Interviewer: The target is a YebY family protein from unclassified Deinococcus, and the sequence shown may be one domain of it. The starting binder is a 75-residue minibinder.
Target sequence: MTVALVFGGALLLSTLFGRPSSSDREGTAVAPPPGTITQEAFGEDWPFVYSAGVLRCEGQDGFGAVTFTPATASAQTYAVNGVARGQAAARGWNDEPFSIVRDGGNIGPIIQRALQDCR
Starting binder: SMSLKELLEEFRKNYEKLLKKYKKFEGKNPELYEAIKELLIKYAKIYEELKEAIKNGKAEISKKELQYLVYEFSF

Computed backbone of the complex, before any changes:
């Protein structure tokens, strides 16, 4: 495992873990909110117990607060990196993201994917 | 598991990247500038803790420990 890129940049060296799975058709006919990502699209590195949600990065130049909001009724938004955790109390975000990470899940790849969305 | 020496070197490299972002955001985005400052402080602290752990003979960290570091220190 190449952990160097998990802390400070893109997961380009970890690309062998990303593979989409394409079997879930339980989504609605209504267009999903921007930033929606699915276990099917993300592949085997998907860390969450939920199969879909909104993944966001609030920031700039590849740096920012990464959050995930499961695609369920009345879902909470979770702080998924340390930048988001520092804002969680002020923003009303849940700061216990490992409560929605599957046993043995690796949160690194999804964080790196989200950081690409910080222009 | 990952060796602590490798982890320490990755923290050093990422600290340097974070310092560059800190300067880049000066005067441009005060919320992110403060967030980077807080993260730099955390980086400096964990760097010293890892150096001390290596000095005391610790060679590796567990996968669980690594996940908490990934959570706290990814940017």
């Amino acid at each position: 495992m190449t952990v160097a890129l998990v802390f400070g940049g893109a997961l380009l060296l970890s690309t062998l873990f990303g593979r989409p799975s394409s079997s879930d058709r339980e989504g609605t006919a209504v267009a999903p909110p921007p930033g929606t990502i699915t276990q099917e699209a993300f592949g085997e590195d998907w860390p969450f117990v939920y199969s879909a949600g909104v993944l966001r990065c609030e920031g700039q130049d590849g740096f920012g607060a990464v959050t995930f909001t499961p695609a369920t009724a009345s879902a909470q938004t979770y702080a998924v990196n340390g930048v988001a955790r520092g804002q969680a109390a002020a923003r009303g975000w849940n700061d216990e993201p490992f409560s929605i990470v599957r046993d043995g899940g690796n949160i690194g790849p999804i964080i790196q994917r989200a950081l690409q969305d910080c222009r | 598991s990952m060796s602590l020496k490798e982890l320490l070197e990755e923290f050093r490299k990422n600290y340097e990247k974070l310092l560059k972002k800190y300067k880049k955001f000066e005067g441009k985005n005060p919320e992110l500038y403060e967030a980077i400052k807080e993260l730099l402080i955390k980086y400096a602290k964990i760097y010293e803790e890892l150096k001390e752990a290596i000095k005391n003979g610790k060679a590796e960290i567990s996968k669980k420990e690594l996940q908490y570091l990934v959570y706290e220190f990814s940017f």
Where on the target does the binder sit?

Designer: On a largely greasy surface with charged edges. The target's Phe63 is at the centre, with Leu5 and Phe7 in one loop and Phe98 and Ile107 nearby. Target Asp61 and Arg85 supply opposite charges. The binder is three helices, and all three touch the site. Every structure and effect discussed here is a computed estimate, and only experiments could confirm it.

Interviewer: Start with Phe25Tyr + Glu72Tyr. Phe25 is in helix 1, Glu72 in helix 3.

Designer: This variant is predicted to be strongly deleterious, so the parent sequence stays. Phe25 lies against target Gln60 and Asp61; Tyr25 adds hydrogen bonds to both and reaches Phe63. Glu72 has a salt bridge with target Arg85, which Tyr72 replaces with a hydrogen bond. The pose also shifts, and binder Lys21 and Leu32 lose contacts. Losing the charge pair may contribute, but the two changes can't be separated.

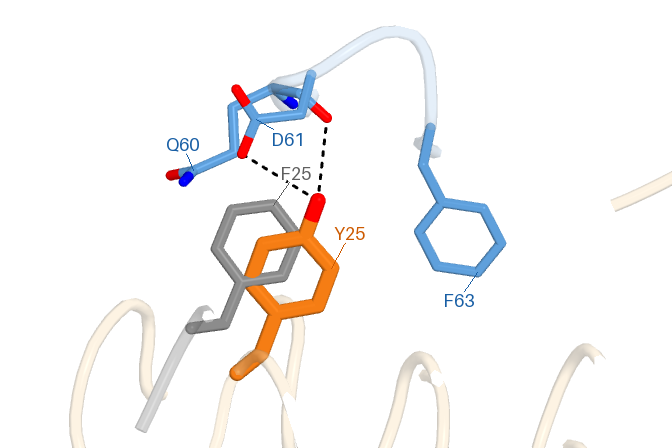
Close-up of Phe25Tyr, with target residues Gln60, Asp61 and Phe63 in blue, the old side chain in gray and the new one in orange. Dashes in these pictures mark polar contacts in a single prediction; only those that persist from model to model count as bonds in the text.

Interviewer: Next, Asn14Thr + Leu18Met + Leu32Asp + Phe73Ile, spread over all three helices.

Designer: The modelled interface deteriorates badly, and the parent sequence is kept. Leu18 and Leu32 both rest on target Phe63, and Leu32 also covers Gly59 and Gln60. Asn14 and Phe73 have no steady contact. The variant has no dependable predicted placement, so its new contacts can't be read. Asp32 puts a charge where a greasy side chain was, a likely problem, though four changes arrive together.

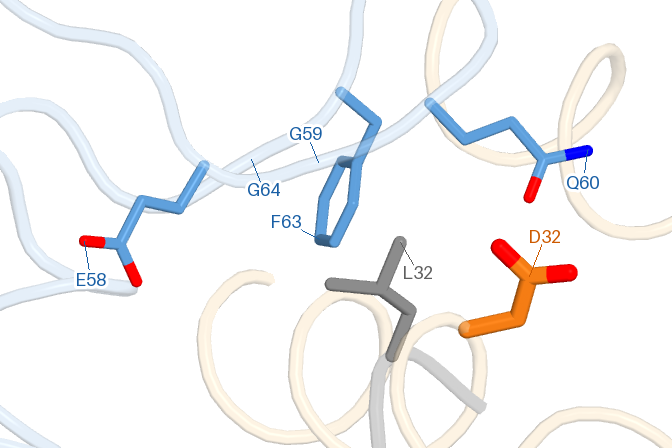
Close-up of Leu32Asp, the variant laid onto the earlier design's pose, near target residues Glu58, Gly59, Gln60, Phe63 and Gly64.

Interviewer: What about Phe75Ile, at the binder's last residue?

Designer: It is predicted to be harmful, and it is not carried forward. Phe75 sits against target Phe63; Ile75 makes only slight contact with Phe63, Asn81, Ile111 and Leu115. The pose moves, and binder Gln67 loses its hydrogen bond to target Asn106. The likely reason is that isoleucine has no aromatic ring to offer Phe63.

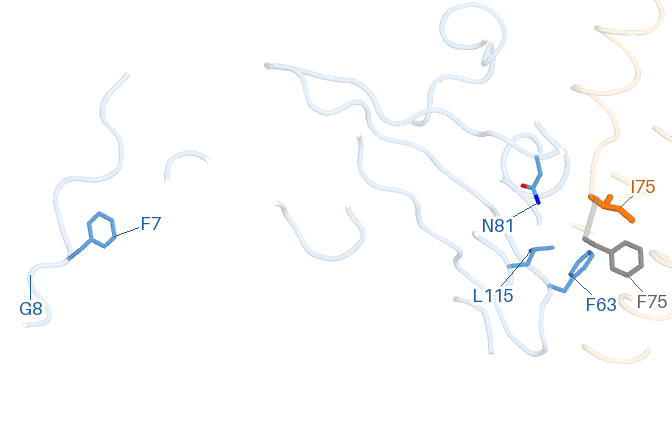
Close-up of Phe75Ile, with target residues Phe7, Gly8, Phe63, Asn81 and Leu115.

Interviewer: Then Tyr68Val, in helix 3.

Designer: This change is predicted to be helpful, and it becomes part of the parent sequence. Tyr68 lies on target Phe98, while Val68 only grazes it. The binder gives up contact and still comes out ahead, which the contacts don't explain.

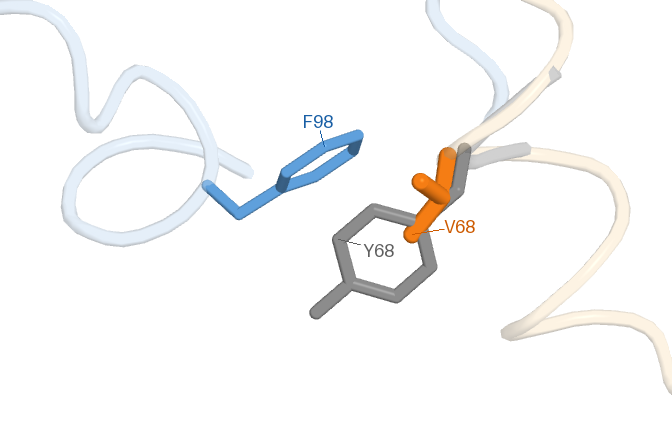
Close-up of Tyr68Val beside target Phe98.

Interviewer: One position along, Leu69Val.

Designer: Predicted to be strongly harmful, so Leu69 stays in the parent sequence. Leu69 has only a light touch on target Phe7, and Val69 has no steady contact at all. Valine is shorter, which fits the lost touch, but so small a loss hardly accounts for so large a drop.

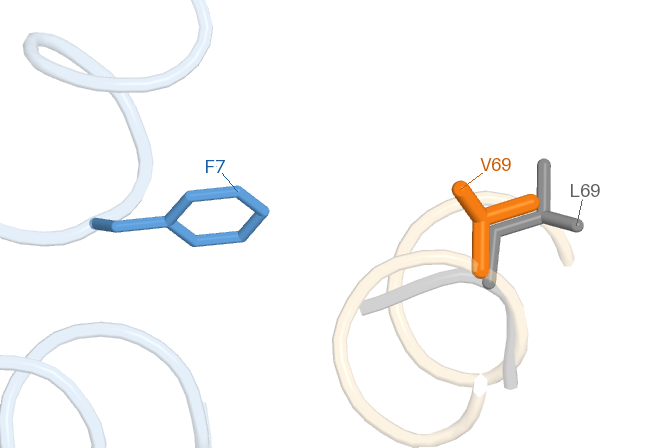
Close-up of Leu69Val beside target Phe7.

Interviewer: Now Ala35Pro, in the middle of helix 2.

Designer: The modelled interface deteriorates sharply, and the variant is dropped. Ala35 rests on target Phe63; Pro35 merely brushes Gln87. Binder Leu39 also loses Phe63, and Ser74 loses its backbone hydrogen bond to target Asn81. Proline tends to disrupt helices, which probably matters here.

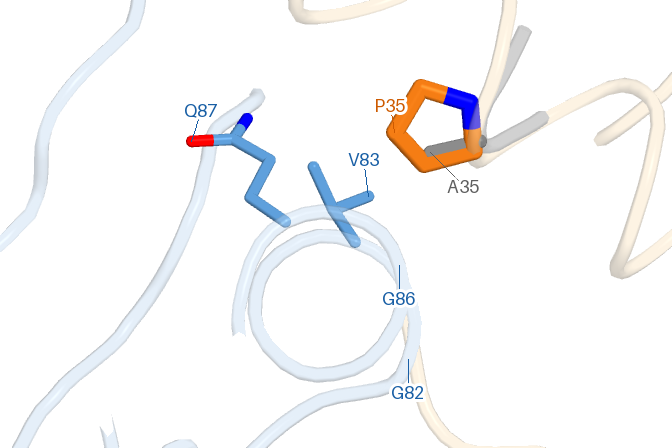
Close-up of Ala35Pro, the old binder laid onto the new pose, with target residues Gly82, Val83, Gly86 and Gln87.

Interviewer: The same position again, in a pair: Ala35Gln + Leu39Met.

Designer: This pair is predicted to be beneficial, and both changes join the parent sequence. Gln35 keeps the contact with target Phe63 and adds a hydrogen bond to Gln87. Met39 trades Phe63 for Gly82 and Val83, and binder Ser74 gains a backbone-to-backbone hydrogen bond with Gly82. A longer polar side chain at 35 can plausibly serve both a greasy and a polar neighbour, but the credit belongs to the pair.

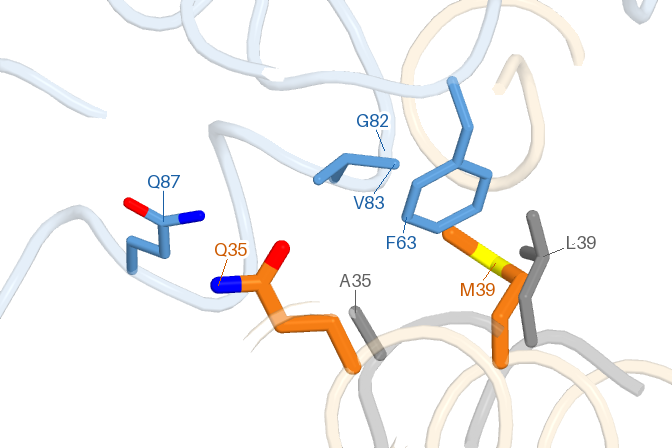
Close-up of Ala35Gln and Leu39Met, with target residues Phe63, Gly82, Val83 and Gln87.

Interviewer: Next comes Lys17Glu + Val68Tyr + Tyr71Phe + Glu72Lys.

Designer: Predicted to be strongly deleterious; the parent sequence is unchanged. Tyr71 is a hub, touching target Ala79, Val80, Asn81, Arg85, Pro97 and Phe98, with a side-chain hydrogen bond to the backbone of Asp95. Phe71 has no hydroxyl and loses that bond, along with several neighbours. Lys72 gives up the salt bridge with Arg85, Glu17 loses a slight touch on the Gly8 loop, and Tyr68 regains Phe98. The pose shifts too, so the blame can't be divided.

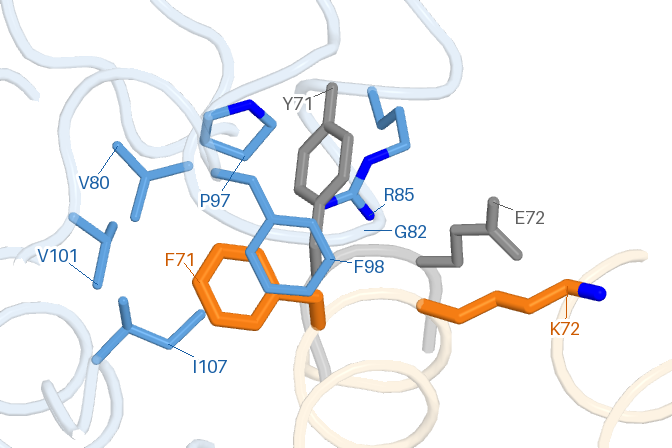
Close-up of Tyr71Phe and Glu72Lys, with target residues Val80, Gly82, Arg85, Pro97, Phe98, Val101 and Ile107.

Interviewer: And Glu10Val + Ile36Ala + Leu69Val + Val70Ile?

Designer: The modelled interface improves, and all four changes are carried forward. Val10 keeps Glu10's contacts with target Leu5 and Phe7, and Ala36 still rests on Phe63. Val69 now sits firmly on Phe7, and Ile70 adds Phe7 to the Ile107 contact that Val70 already had. Binder Lys21 gains a salt bridge with target Asp61. More greasy surface around Phe7 is a reasonable explanation. Leu69Val looks bad alone but is tolerated in this company, so its effect seems to depend on its surroundings.

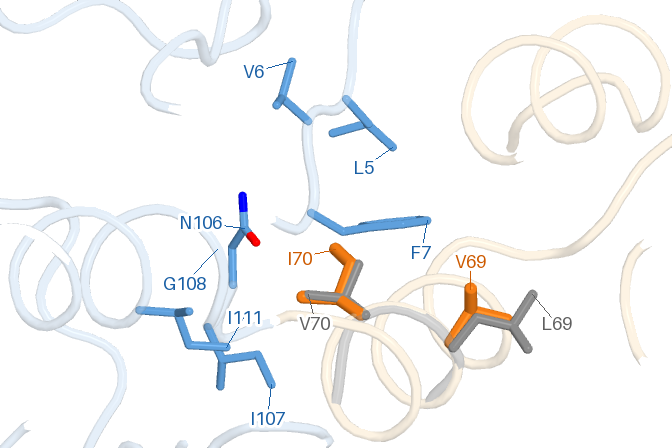
Close-up of Val70Ile and Leu69Val, with target residues Leu5, Val6, Phe7, Asn106, Ile107, Gly108 and Ile111.

Interviewer: Asn14Asp + Glu72Lys is next.

Designer: Predicted to be neutral, so the parent sequence stands. In this parent, Asn14 lies on target Phe7 and its side chain hydrogen-bonds to the backbone of Gly8; Asp14 has no steady contact. Lys72 swaps a salt bridge with Arg85 for a like charge beside it. Both look like losses, yet the prediction barely moves, and the contacts don't say why.

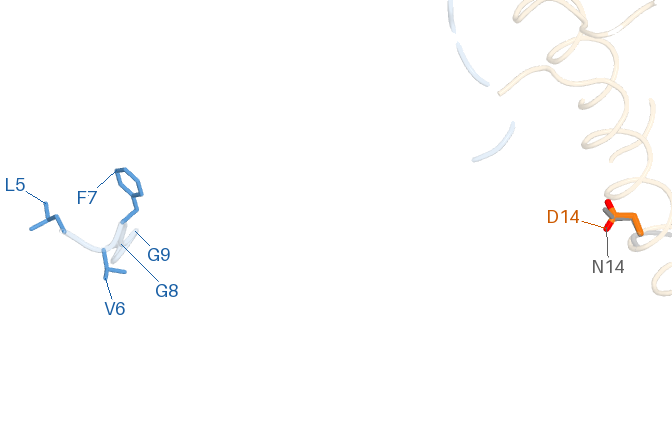
Close-up of Asn14Asp, with target residues Leu5, Val6, Phe7, Gly8 and Gly9.

Interviewer: Leu66Phe + Glu72Thr, both in helix 3?

Designer: This variant is predicted to be harmful and is set aside. Leu66 touches target Leu5, but Phe66 has no steady contact. Thr72 keeps a hydrogen bond to Arg85 but, being uncharged, not the salt bridge. Binder Met2, Val10 and Phe11 also lose contacts with Leu5 or Phe7. Either change could be responsible.

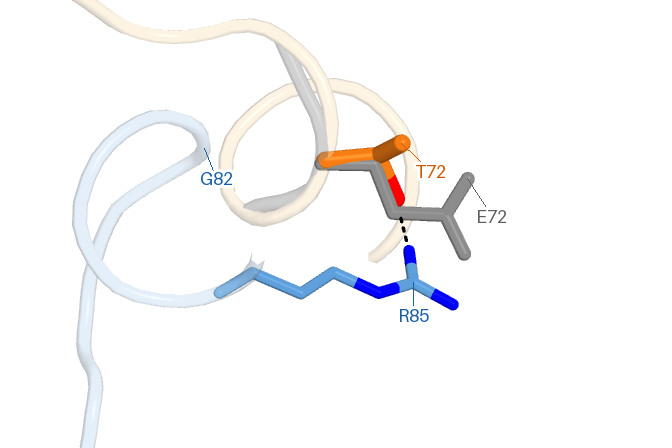
Close-up of Glu72Thr, with target residues Gly82 and Arg85.

Interviewer: Gln35Asp + Phe73Tyr?

Designer: No real difference is predicted, and the parent sequence is retained. Asp35 keeps Gln35's contacts with target Phe63 and Val83 and the hydrogen bond to Gln87. Tyr73, like Phe73, only skims Phe7 and Gly82. Unchanged contacts fit an unchanged prediction.

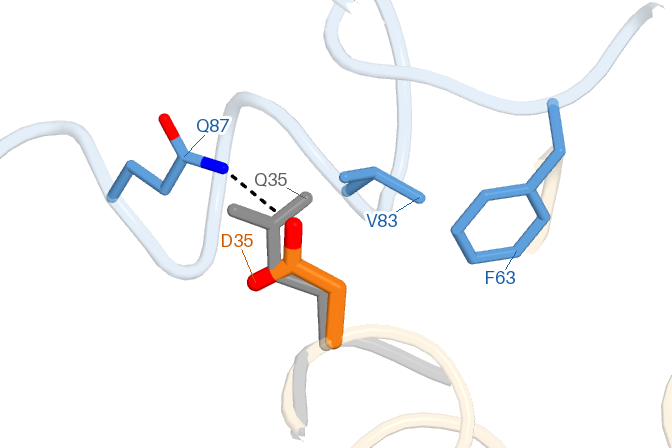
Close-up of Gln35Asp, with target residues Phe63, Val83 and Gln87.

Interviewer: Then Leu7Glu + Lys21Leu + Ile70Met + Glu72Asp.

Designer: The modelled interface deteriorates greatly, and none of these changes is kept. Lys21 has a salt bridge and a hydrogen bond with target Asp61; Leu21 keeps only the contact with Phe63, since it has no charge. Met70 loses Phe7 and Ile107, and Glu7 loses a faint touch on Phe7. Asp72 keeps the salt bridge with Arg85 but not the packing. The losses are spread across the variant, so no one change can be singled out.

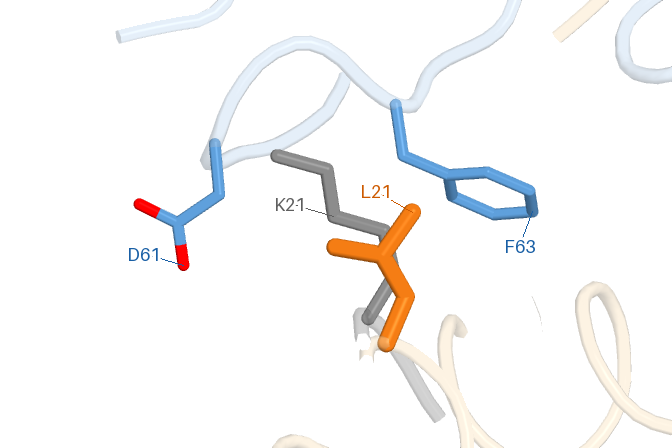
Close-up of Lys21Leu, with target residues Asp61 and Phe63.

Interviewer: Lys23Glu, in helix 1?

Designer: It is predicted to be neutral, and the parent sequence stays. Neither Lys23 nor Glu23 has a steady contact with the target, so reversing the charge there plausibly matters little.

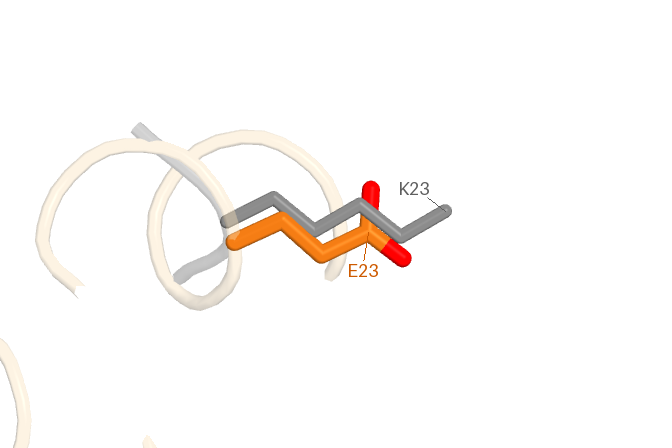
Close-up of Lys23Glu, with no target residue near enough to be drawn.

Interviewer: Phe25Tyr + Tyr43Leu + Glu72Asp + Phe73Leu?

Designer: Strongly harmful by prediction, and rejected. Tyr25 keeps target Phe63 but loses Gln60. Leu43 loses a slight touch on Phe7, Asp72 keeps only the salt bridge with Arg85, and Leu73 matches Phe73's light contacts. The visible losses are modest, and they don't explain the size of the drop.

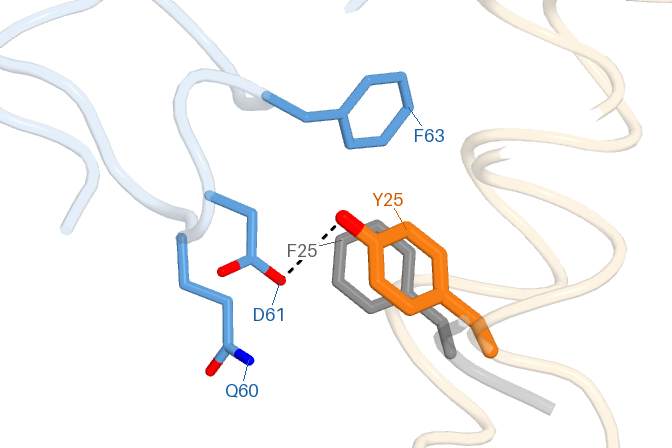
Close-up of Phe25Tyr in this variant, with target residues Gln60, Asp61 and Phe63.

Interviewer: And Ala36Tyr, in helix 2?

Designer: Predicted to be strongly deleterious, so Ala36 remains. Both residues touch target Phe63, but with Tyr36 in place, binder Leu18 and Phe25 lose Phe63 and Lys24 loses its packing on Asp61. Tyrosine is far bulkier than alanine and probably crowds its neighbours out.

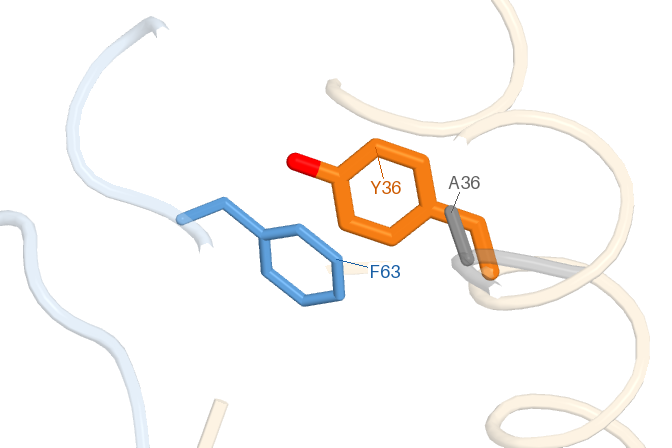
Close-up of Ala36Tyr beside target Phe63.

Interviewer: So which sequence ends up best?

Designer: The one carrying Glu10Val, Ala35Gln, Ile36Ala, Leu39Met, Tyr68Val, Leu69Val and Val70Ile. It is predicted to be a large improvement over the starting binder.
Best design: SMSLKELLEVFRKNYEKLLKKYKKFEGKNPELYEQAKEMLIKYAKIYEELKEAIKNGKAEISKKELQVVIYEFSF

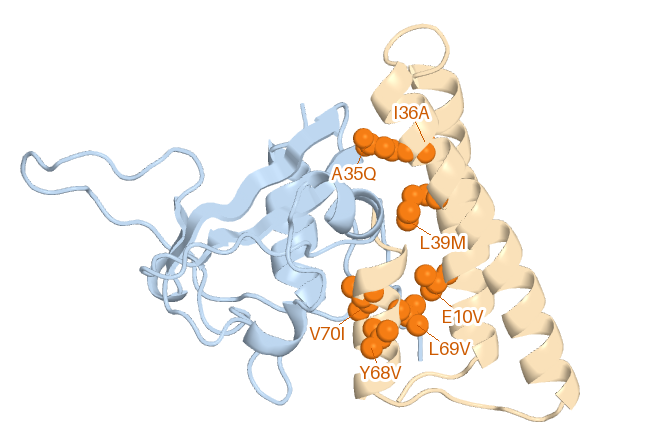
The whole final complex, target in pale blue and binder in pale orange, with side chains that differ from the start as orange spheres.

Interviewer: What does this target want from a binder?

Designer: The predictions favor a greasy core around target Phe63, built by Leu18, Phe25, Leu32 and Ala36, with aromatic Phe75 at the end. Position 36 should stay small, since tyrosine fails there on its own. Position 35 suits a polar side chain that reaches Gln87: glutamine arrives in a helpful pair, aspartate in a neutral one, and proline is best avoided.

Around target Leu5 and Phe7, modest greasy residues at 10, 66, 69 and 70 look suitable, though 69 depends on its neighbours. Valine is preferred to tyrosine at 68.

At the edges, Lys21 and Lys24 pair with target Asp61, and Tyr71 combines broad contact with hydrogen bonding. Keeping Lys21 and Tyr71 seems prudent, but their replacements were only seen alongside other changes. Glu72 pairs with Arg85 and is a sensible default rather than a proven need, because lysine there appears in both a neutral variant and a harmful one. Position 23, away from the target, looks free to vary.